# Stepwise mutation of a nanobody against a cupin barrel protein

The target is the Cupin 2 conserved barrel domain-containing protein from Hymenobacteraceae.

Target sequence: MKMNIPEQLEFKDDKPATLQLKNTDKQHTIVIGLKKGQILKKHFSATPALLIVLKGLIAFEMEGTTTQVAALNTFDIPPTIPHEVTGVEESIFLLIKDKA

Starting nanobody (VHH), numbered sequentially along the chain: QVQLVESGGGLVQAGGSLRLACIASGRTSSIILMAWFRQAPGKEREFVAAIRWRSGRTYYGESVKGRFTISRDNAKNTVYLQMNRLKPEDTAVYFCAANVAVEDSDDEGGLTLFWGQGTQVTVSS

Structure prediction before any mutation:
């Protein structure tokens, strides 16, 4: 079934927007939307994840280092390391996570 | 909001064992993953072990694999860390951590990380 991400993703003032695309016992794919200045608060994953920016520009902070990731660029998120993501501008990105 | 309180730290001789506990309170129904991290003086906080709250799936740092066991008691909102064959390099403050889902999310995409205040483990040679 076709889905239009911008139409389905509801941006919010008080927290990041989220939209689940795929959630199986093996894989979890989530869309995150950030207004300018919004933060996906520091957290970690037990498994590796892939971040793919669809729109905008985000700042990815991990271990005291910040990396800016623009649309159509990716970032490999290592497991077990706390990180946070800030929308430098209004942004939409995917998180693709293993569950096992 | 989730609060985490650690206990069970102390002084132990190399080769010995300790069992840490972390009791969660507050909005505990939203906990997705609980974990232990540790921080030695002058070093970065290091991942030790994690357990997925509902499934019980466990994950371990390479330096503790085979010696430490993480477990949980969902009824008591408690996670444990059994530490065996302790070495002087295991000396650190051990912190309990929880990934807690944002109110409208039941997954890792909308998580907030909460920390306990830590418990000291000292392993003498």
């Amino acid at each position: 079934m076709k889905m239009n991400i911008p139409e389905q993703l509801e941006f919010k003032d008080d927290k990041p927007a989220t939209l689940q695309l795929k959630n199986t016992d093996k894989q979890h794919t989530i869309v995150i939307g950030l207004k300018k200045g919004q933060i996906l608060k520091k957290h970690f994953s037990a498994t590796p994840a892939l971040l793919i920016v669809l729109k905008g520009l985000i700042a990815f902070e991990m271990e005291g280092t910040t990396t800016q990731v623009a649309a159509l660029n990716t970032f490999d998120i290592p497991p077990t390391i706390p990180h946070e993501v800030t929308g430098v501008e209004e942004s939409i990105f995917l998180l693709i996570k293993d569950k096992a | 909001q989730v609060q985490l309180v650690e206990s069970g730290g102390g002084l132990v001789q190399a080769g010995g064992s300790l069992r840490l506990a972390c009791i969660a309170s507050g909005r505990t129904s939203s906990i997705i993953l609980m974990a232990w991290f540790r921080q030695a003086p002058g070093k970065e906080r290091e991942f030790v072990a994690a357990i997925r709250w509902r499934s019980g799936r466990t994950y371990y740092g390479e330096s503790v694999k085979g010696r430490f066991t993480i477990s949980r008691d969902n009824a008591k909102n408690t996670v444990y860390l059994q530490m065996n064959r302790l070495k002087p390099e295991d000396t650190a403050v051990y912190f309990c951590a929880a990934n807690v889902a944002v109110e409208d999310s039941d997954d890792e995409g909308g998580l907030t990380l909460f920390w306990g205040q830590g418990t000291q483990v000292t392993v003498s040679s």

All structures and binding outcomes here come from computation, not from experiment.

## Step 1: Glu108 to Val and Leu113 to Tyr

Both mutations lie in the binder's CDR3. Glu108 forms a salt bridge with target Lys97, while Leu113 shares a backbone hydrogen bond with target Lys42 and rests against His43, Phe44 and Pro82. The variant scores far below the starting design, which remains the baseline. No reliable binding pose emerges. The missing charge, the bulkier ring or both could be responsible.

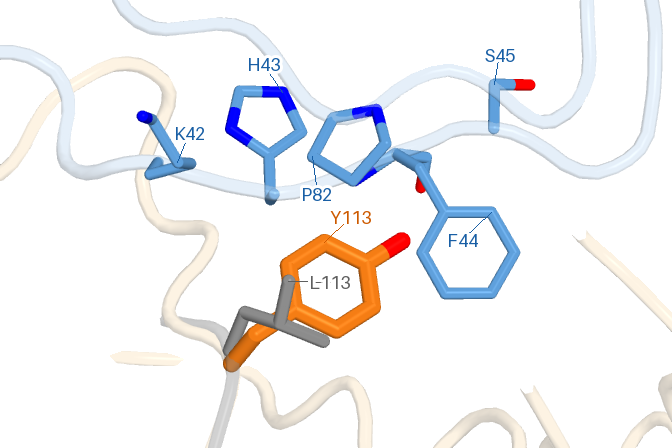
Leu113 to Tyr, overlaid on the baseline pose, with the old side chain gray, the new one orange and target Lys42, His43, Phe44, Ser45 and Pro82 blue. Throughout, dashed lines are the polar contacts of just the one model drawn; the text counts only contacts that most of the models share.

## Step 2: Ala35 to Pro and Asp106 to Thr

Ala35 in CDR1 sits against target Phe44, and Asp106 in CDR3 grazes target Gln20. The pair is a large predicted loss, and the complex can no longer be modelled with confidence. Proline lacks a backbone hydrogen-bond donor and may distort the surface that receives Phe44, although its effect is not isolated.

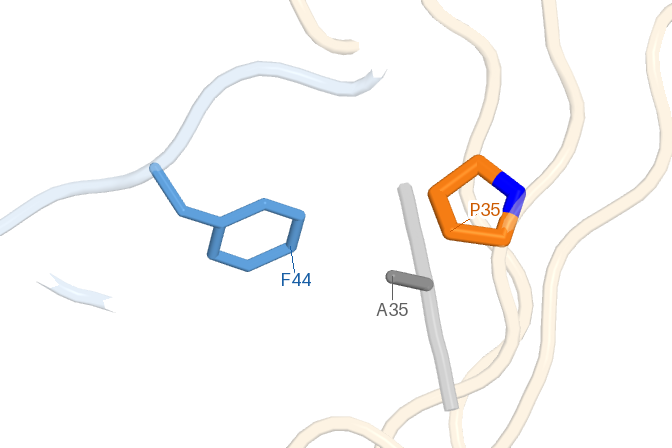
Ala35 to Pro beside target Phe44.

## Step 3: Ser105 to Leu and Leu113 to Tyr

In CDR3, Ser105 only brushes target Thr18, whereas Leu113 lies among target Lys42, His43, Phe44 and Pro82. This variant is a much poorer predicted binder, with no dependable placement on the target. Tyr113 has now given the same result with different partners, which suggests that its ring is too large for this site.

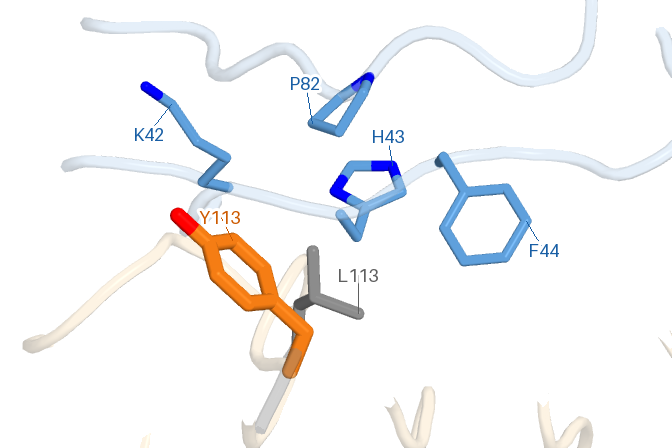
Leu113 to Tyr, overlaid on the baseline pose, with target Lys42, His43, Phe44 and Pro82.

## Step 4: Asn99 to Val and Gly110 to Ser

CDR3 residue Asn99 contacts target Phe44 and hydrogen-bonds to its backbone. Gly110, further along the loop, just reaches target Thr18. These mutations are expected to hurt badly, and the binding mode becomes uncertain. Valine's side chain cannot make the amide's hydrogen bond, a plausible cause, though Ser110 may contribute.

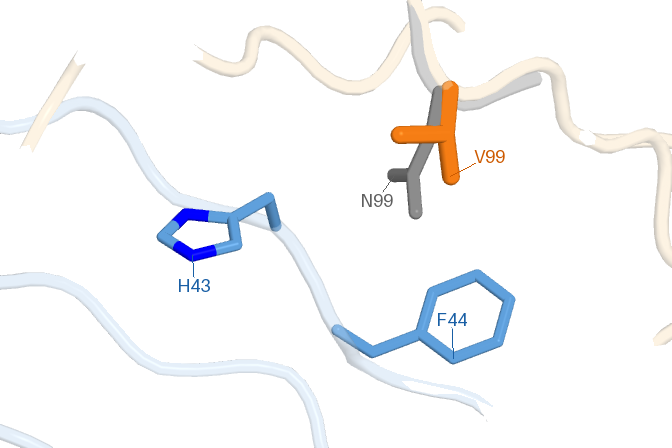
Asn99 to Val, overlaid on the baseline pose, with target His43 and Phe44.

## Step 5: Asp107 to Ser and Thr112 to Ala

Within CDR3, Asp107 contacts target Gln20 and hydrogen-bonds to His28, while Thr112 skims target Lys41 and Lys42. The pair is predicted to be harmless, but brings no gain and is not kept. Ser107 settles against target Ile30, and Ala112 stays marginally in touch with Lys42. The His28 hydrogen bond therefore appears dispensable.

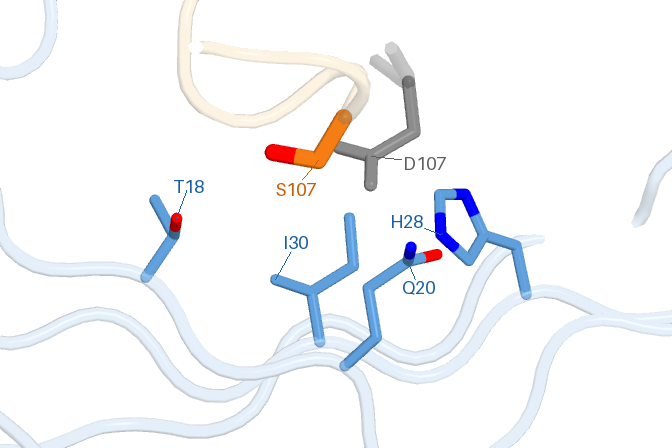
Asp107 to Ser among target Thr18, Gln20, His28 and Ile30.

## Step 6: Asp104 to Gly and Gly110 to Leu

Asp104 in CDR3 forms a salt bridge with target Lys15, and Gly110 has only a faint contact with target Thr18. The result is a large predicted gain, and the variant becomes the baseline.

Leu110 now lies against target Pro16 and Thr18, and Gly104 hydrogen-bonds to Lys15 through its backbone. The Lys15 salt bridge is gone, as is the one between binder Glu108 and target Lys97. Nonpolar surface buried by leucine probably outweighs these exposed ion pairs, and glycine may help the loop adjust, but neither mutation is tested alone.

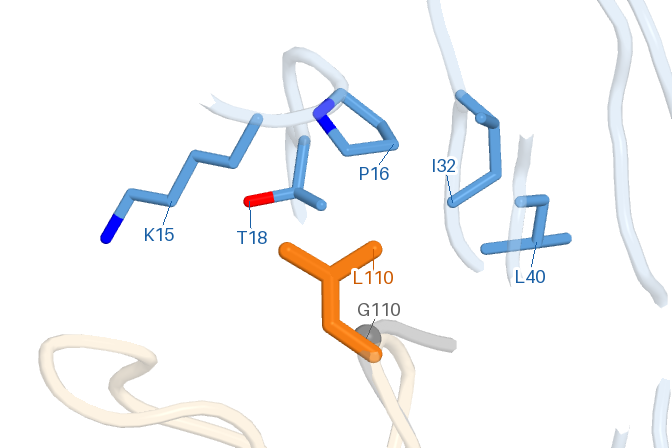
Gly110 to Leu with target Lys15, Pro16, Thr18, Ile32 and Leu40.

## Step 7: Val102 to Leu and Thr112 to Arg

Val102 in CDR3 has no persistent target contact, and Thr112 sits at the edge of target Lys41 and Lys42. The variant scores below the new baseline. Leu102 likewise finds no partner, while Arg112 brings a positive charge close to Lys41, making repulsion the likely explanation.

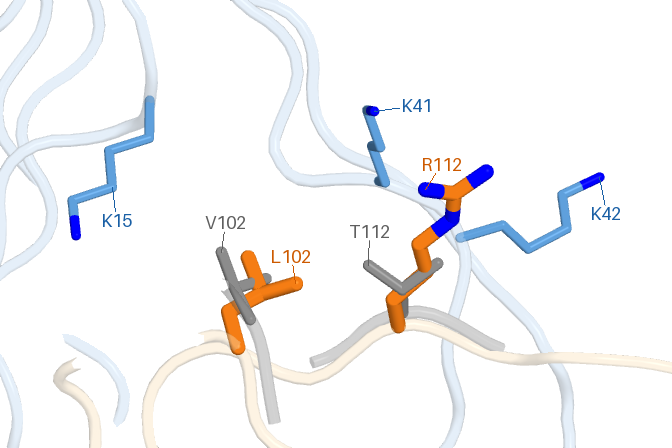
Thr112 to Arg and Val102 to Leu with target Lys15, Lys41 and Lys42.

## Step 8: Ser105 to Gln and Thr112 to Asn

Both CDR3 residues are peripheral, with Ser105 now grazing target Lys15 and Thr112 grazing target Lys41 and Lys42. The variant scores level with the baseline and is set aside. Gln105 lightly touches target Lys15 and Thr18, Asn112 brushes Lys41, and binder Leu33 gains contact with target Ala46. Exchanging neutral polar groups here seems to matter little.

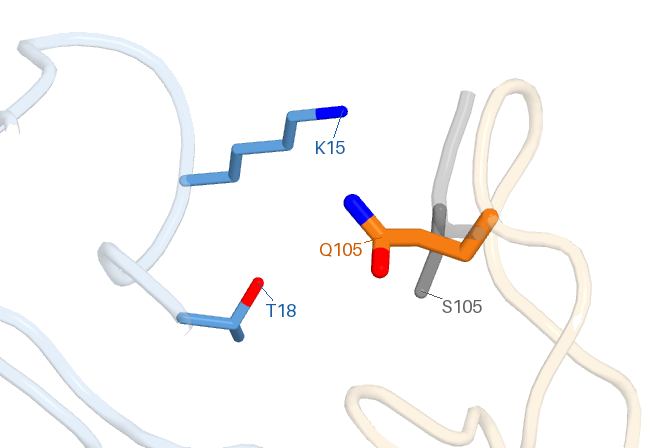
Ser105 to Gln near target Lys15 and Thr18.

## Step 9: Tyr59 to Ile and Gly109 to Leu

Tyr59 in CDR2 covers target Ala46 and Thr47. Gly109 in CDR3 loosely borders target His28, Ile30, Ile32, Leu40 and Lys97. Predicted binding is essentially unchanged, so the baseline stands. Leu109 meets target Thr18 and Ile30, and binder Leu110 reaches target Lys15, but Ile59 keeps only Ala46. The added and lost contacts may cancel.

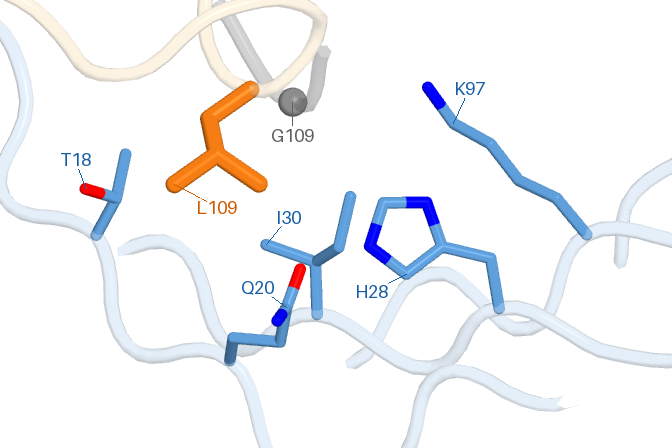
Gly109 to Leu with target Thr18, Gln20, His28, Ile30 and Lys97.

## Step 10: Arg57 to Val and Leu113 to Glu

Arg57 in CDR2 leans on target Ala100. Leu113 contacts target His43, Phe44 and Pro82, with its backbone bonded to Lys42. The pair is predicted to be very harmful and yields no trustworthy pose. Placing a carboxylate against Phe44 and Pro82 is probably costly, although removing Arg57 could also matter.

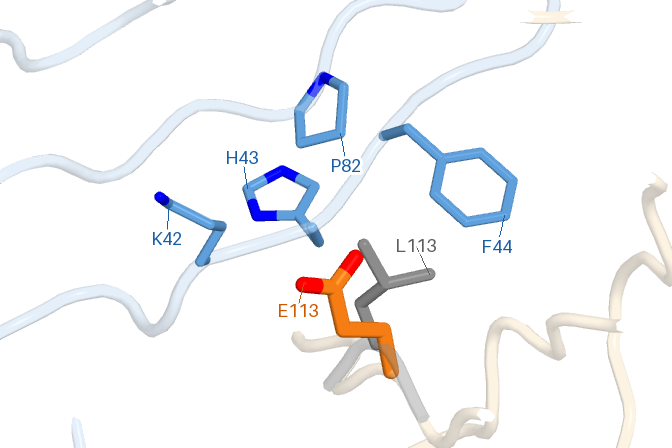
Leu113 to Glu with target Lys42, His43, Phe44 and Pro82.

## Step 11: Asn99 to Asp and Leu110 to Met

Asn99 hydrogen-bonds to the backbone of target Phe44, and Leu110 rests on target Pro16 and Thr18. A large predicted loss follows, and the nanobody's position is again unresolved. Aspartate keeps asparagine's shape but, like valine in step 4, lacks a side-chain hydrogen-bond donor. That shared deficit is a likely cause, with the caveat that both steps also mutate position 110.

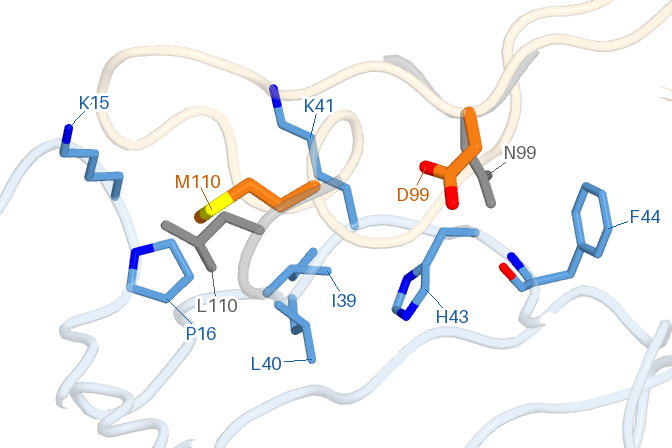
Leu110 to Met and Asn99 to Asp, overlaid on the baseline pose, with target residues including Lys15, Pro16, His43 and Phe44.

## Step 12: Leu33 to Tyr and Asp107 to Thr

Leu33 in CDR1 contacts target Phe44, while Asp107 now only skirts target Thr18 and Gln20. The variant is a poorer predicted binder than the baseline. Tyr33 lies on target Ala46 instead of Phe44, and Thr107 holds no lasting contact. The larger ring may fit poorly beside Phe44, but the two effects cannot be separated.

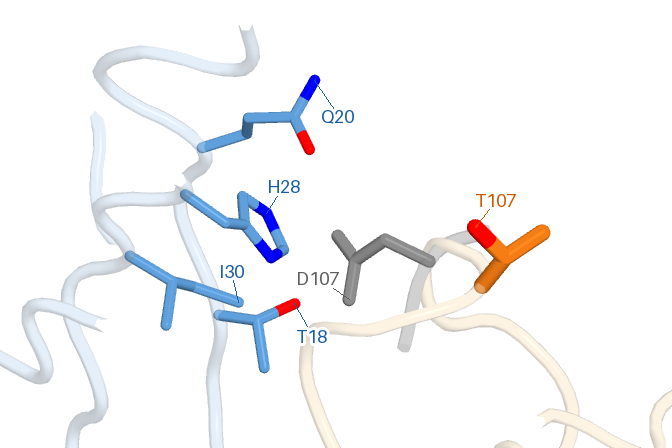
Asp107 to Thr with target Thr18, Gln20, His28 and Ile30.

## Step 13: Ser105 to Thr and Gly109 to Asn

Ser105 makes a glancing contact with target Lys15, as Gly109 does with the target surface around His28 and Ile30. Together the mutations are expected to help, and both enter the baseline. Thr105 remains marginal, whereas Asn109 fits against Ile30. That contact may contribute, but Leu109 also reaches Ile30 in step 9 without a net gain, so the contacts do not fully explain the result.

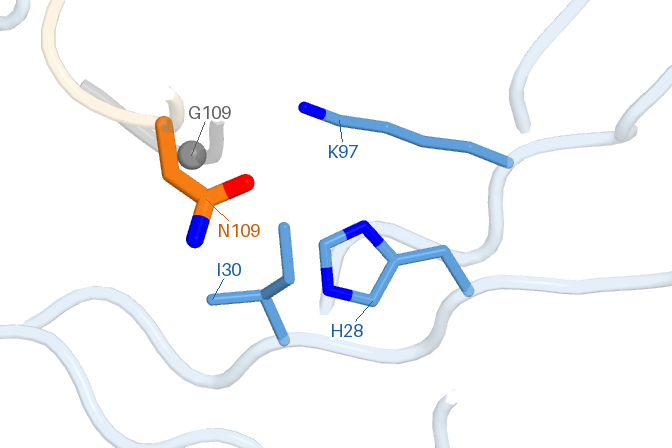
Gly109 to Asn with target His28, Ile30 and Lys97.

## Step 14: Leu33 to Asp and Leu111 to Lys

Leu33 lies against target Phe44, and Leu111 in CDR3 against target His43. The variant scores about the same as the baseline and is not adopted.

Asp33 scarcely reaches Phe44, and Lys111 keeps the His43 contact while approaching the like-charged target Lys97. Binder Phe37, Ala50 and Thr105 gain contacts with target Pro82, Phe44 and Lys15, respectively. Meanwhile, binder Gly104 loses its hydrogen bond to Lys15, and Leu113 its packing against target Lys42. These shifts may offset one another.

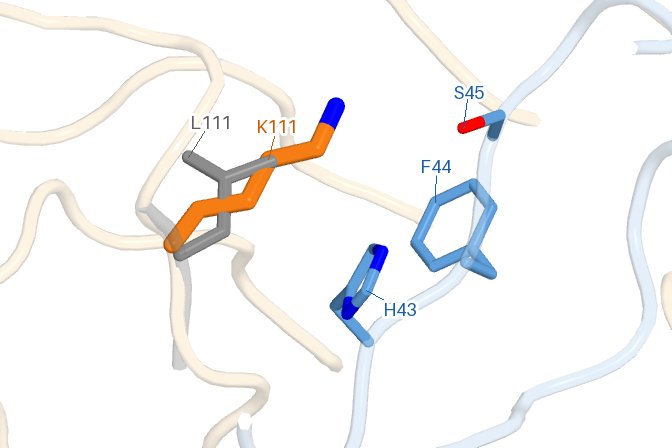
Leu111 to Lys with target His43, Phe44 and Ser45.

## Step 15: Arg52 to Lys and Thr112 to Glu

Arg52 in CDR2 lightly touches target Ala46 and Thr47, and Thr112 is just within reach of target Lys41 and Lys42. This variant is a better predicted binder and becomes the baseline. Lys52 has no stable target contact, while Glu112 lies along Lys41 and forms a salt bridge with it. Although never isolated, charge complementarity fits the whole series at 112: arginine accompanies a loss, alanine and asparagine no change, and glutamate a gain.

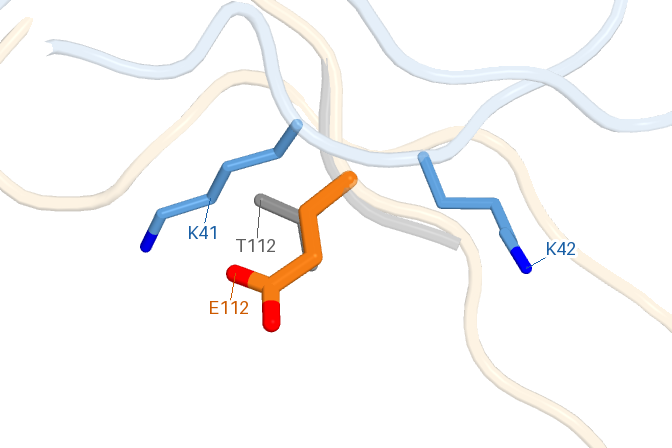
Thr112 to Glu beside target Lys41 and Lys42.

## Step 16: Tyr59 to Leu and Leu110 to Tyr

In this baseline, Tyr59 contacts target Ala46, and Leu110 spans target Lys15, Pro16 and Thr18. The mutations are predicted to be harmful. Leu59 retains Ala46, and binder Phe37 gains target Pro82. Tyr110, however, trades Thr18 for target Leu40, and binder Asp107 loses a hydrogen bond to Thr18. The ring may be pushing CDR3 away from that target strand.

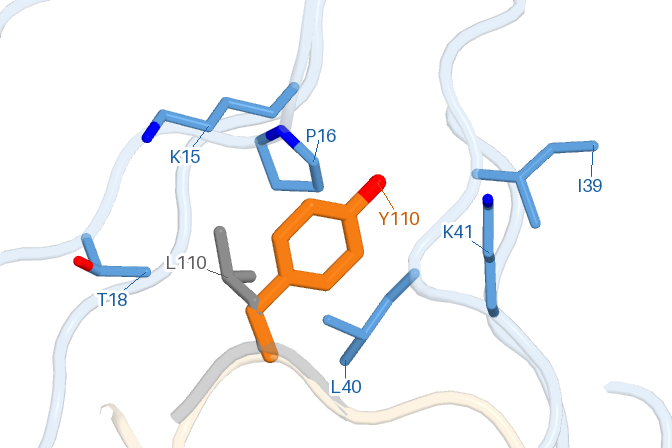
Leu110 to Tyr with target Lys15, Pro16, Thr18, Ile39, Leu40 and Lys41.

## Step 17: Tyr59 to Gln and Leu113 to Met

Tyr59 rests on target Ala46, while Leu113 contacts target Phe44 and Pro82 and pairs its backbone with Lys42. The variant scores below the baseline and is dropped. Those interactions all survive, Gln59 adds a hydrogen bond to the Ala46 backbone, Met113 reaches target His43, and binder Asn109 hydrogen-bonds to target Lys97. The contacts thus do not explain the loss, although ordering two flexible side chains could carry a cost.

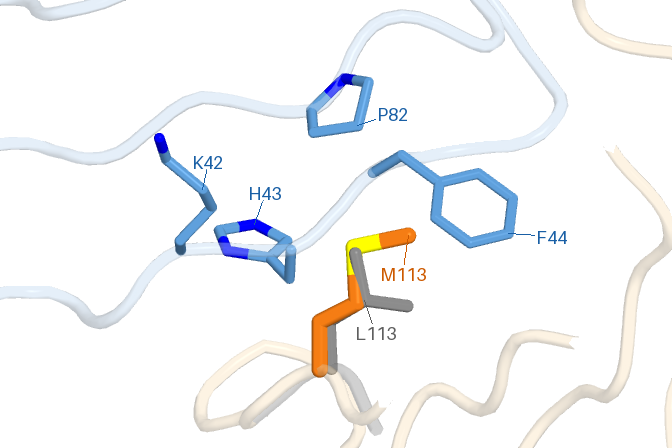
Leu113 to Met with target Lys42, His43, Phe44 and Pro82.

## The mutations carried forward

The best design comes from step 15 and is a far better predicted binder than the start. It combines Arg52 to Lys, Asp104 to Gly, Ser105 to Thr, Gly109 to Asn, Gly110 to Leu and Thr112 to Glu, and its interface is modelled with confidence.

Final sequence: QVQLVESGGGLVQAGGSLRLACIASGRTSSIILMAWFRQAPGKEREFVAAIKWRSGRTYYGESVKGRFTISRDNAKNTVYLQMNRLKPEDTAVYFCAANVAVEGTDDENLLELFWGQGTQVTVSS

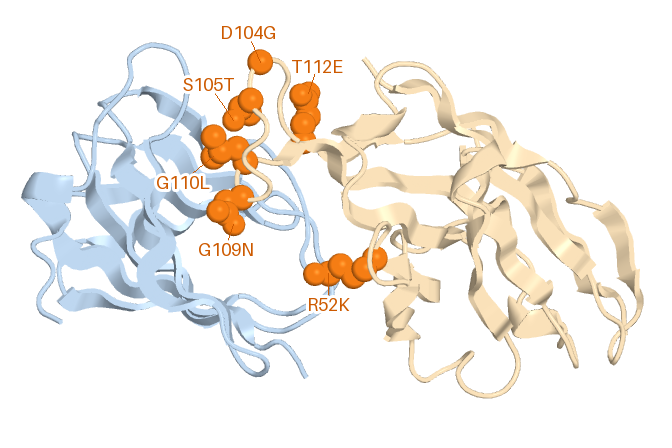
The final complex, with the target pale blue, the binder pale orange and side chains that differ from the start as orange spheres.

## What the predictions favor

The predictions favor a binder that surrounds target Phe44 with mostly nonpolar side chains, here Leu33, Ala35, Phe37 and Leu113, while Asn99 hydrogen-bonds to its backbone. An amide at 99 and leucine at 113 appear especially important, since every replacement accompanies a loss. Binder Phe47, Tyr59 and Leu111 extend this core to target Thr80, Ala46 and His43, respectively.

Beyond the core, the preferred CDR3 has leucine at 110 over target Lys15, Pro16 and Thr18, together with glycine at 104, and an acidic residue at 112 facing target Lys41. Asn109 covers target Ile30, and Asp107 hydrogen-bonds to target Thr18. The starting salt bridges to target Lys15 and Lys97 seem expendable.

Because all mutations come in pairs, what to avoid is an inference. The predictions argue most strongly against tyrosine or glutamate at 113, loss of the donor at 99 and proline at 35, and more moderately against positive charge at 112 and tyrosine at 33 or 110.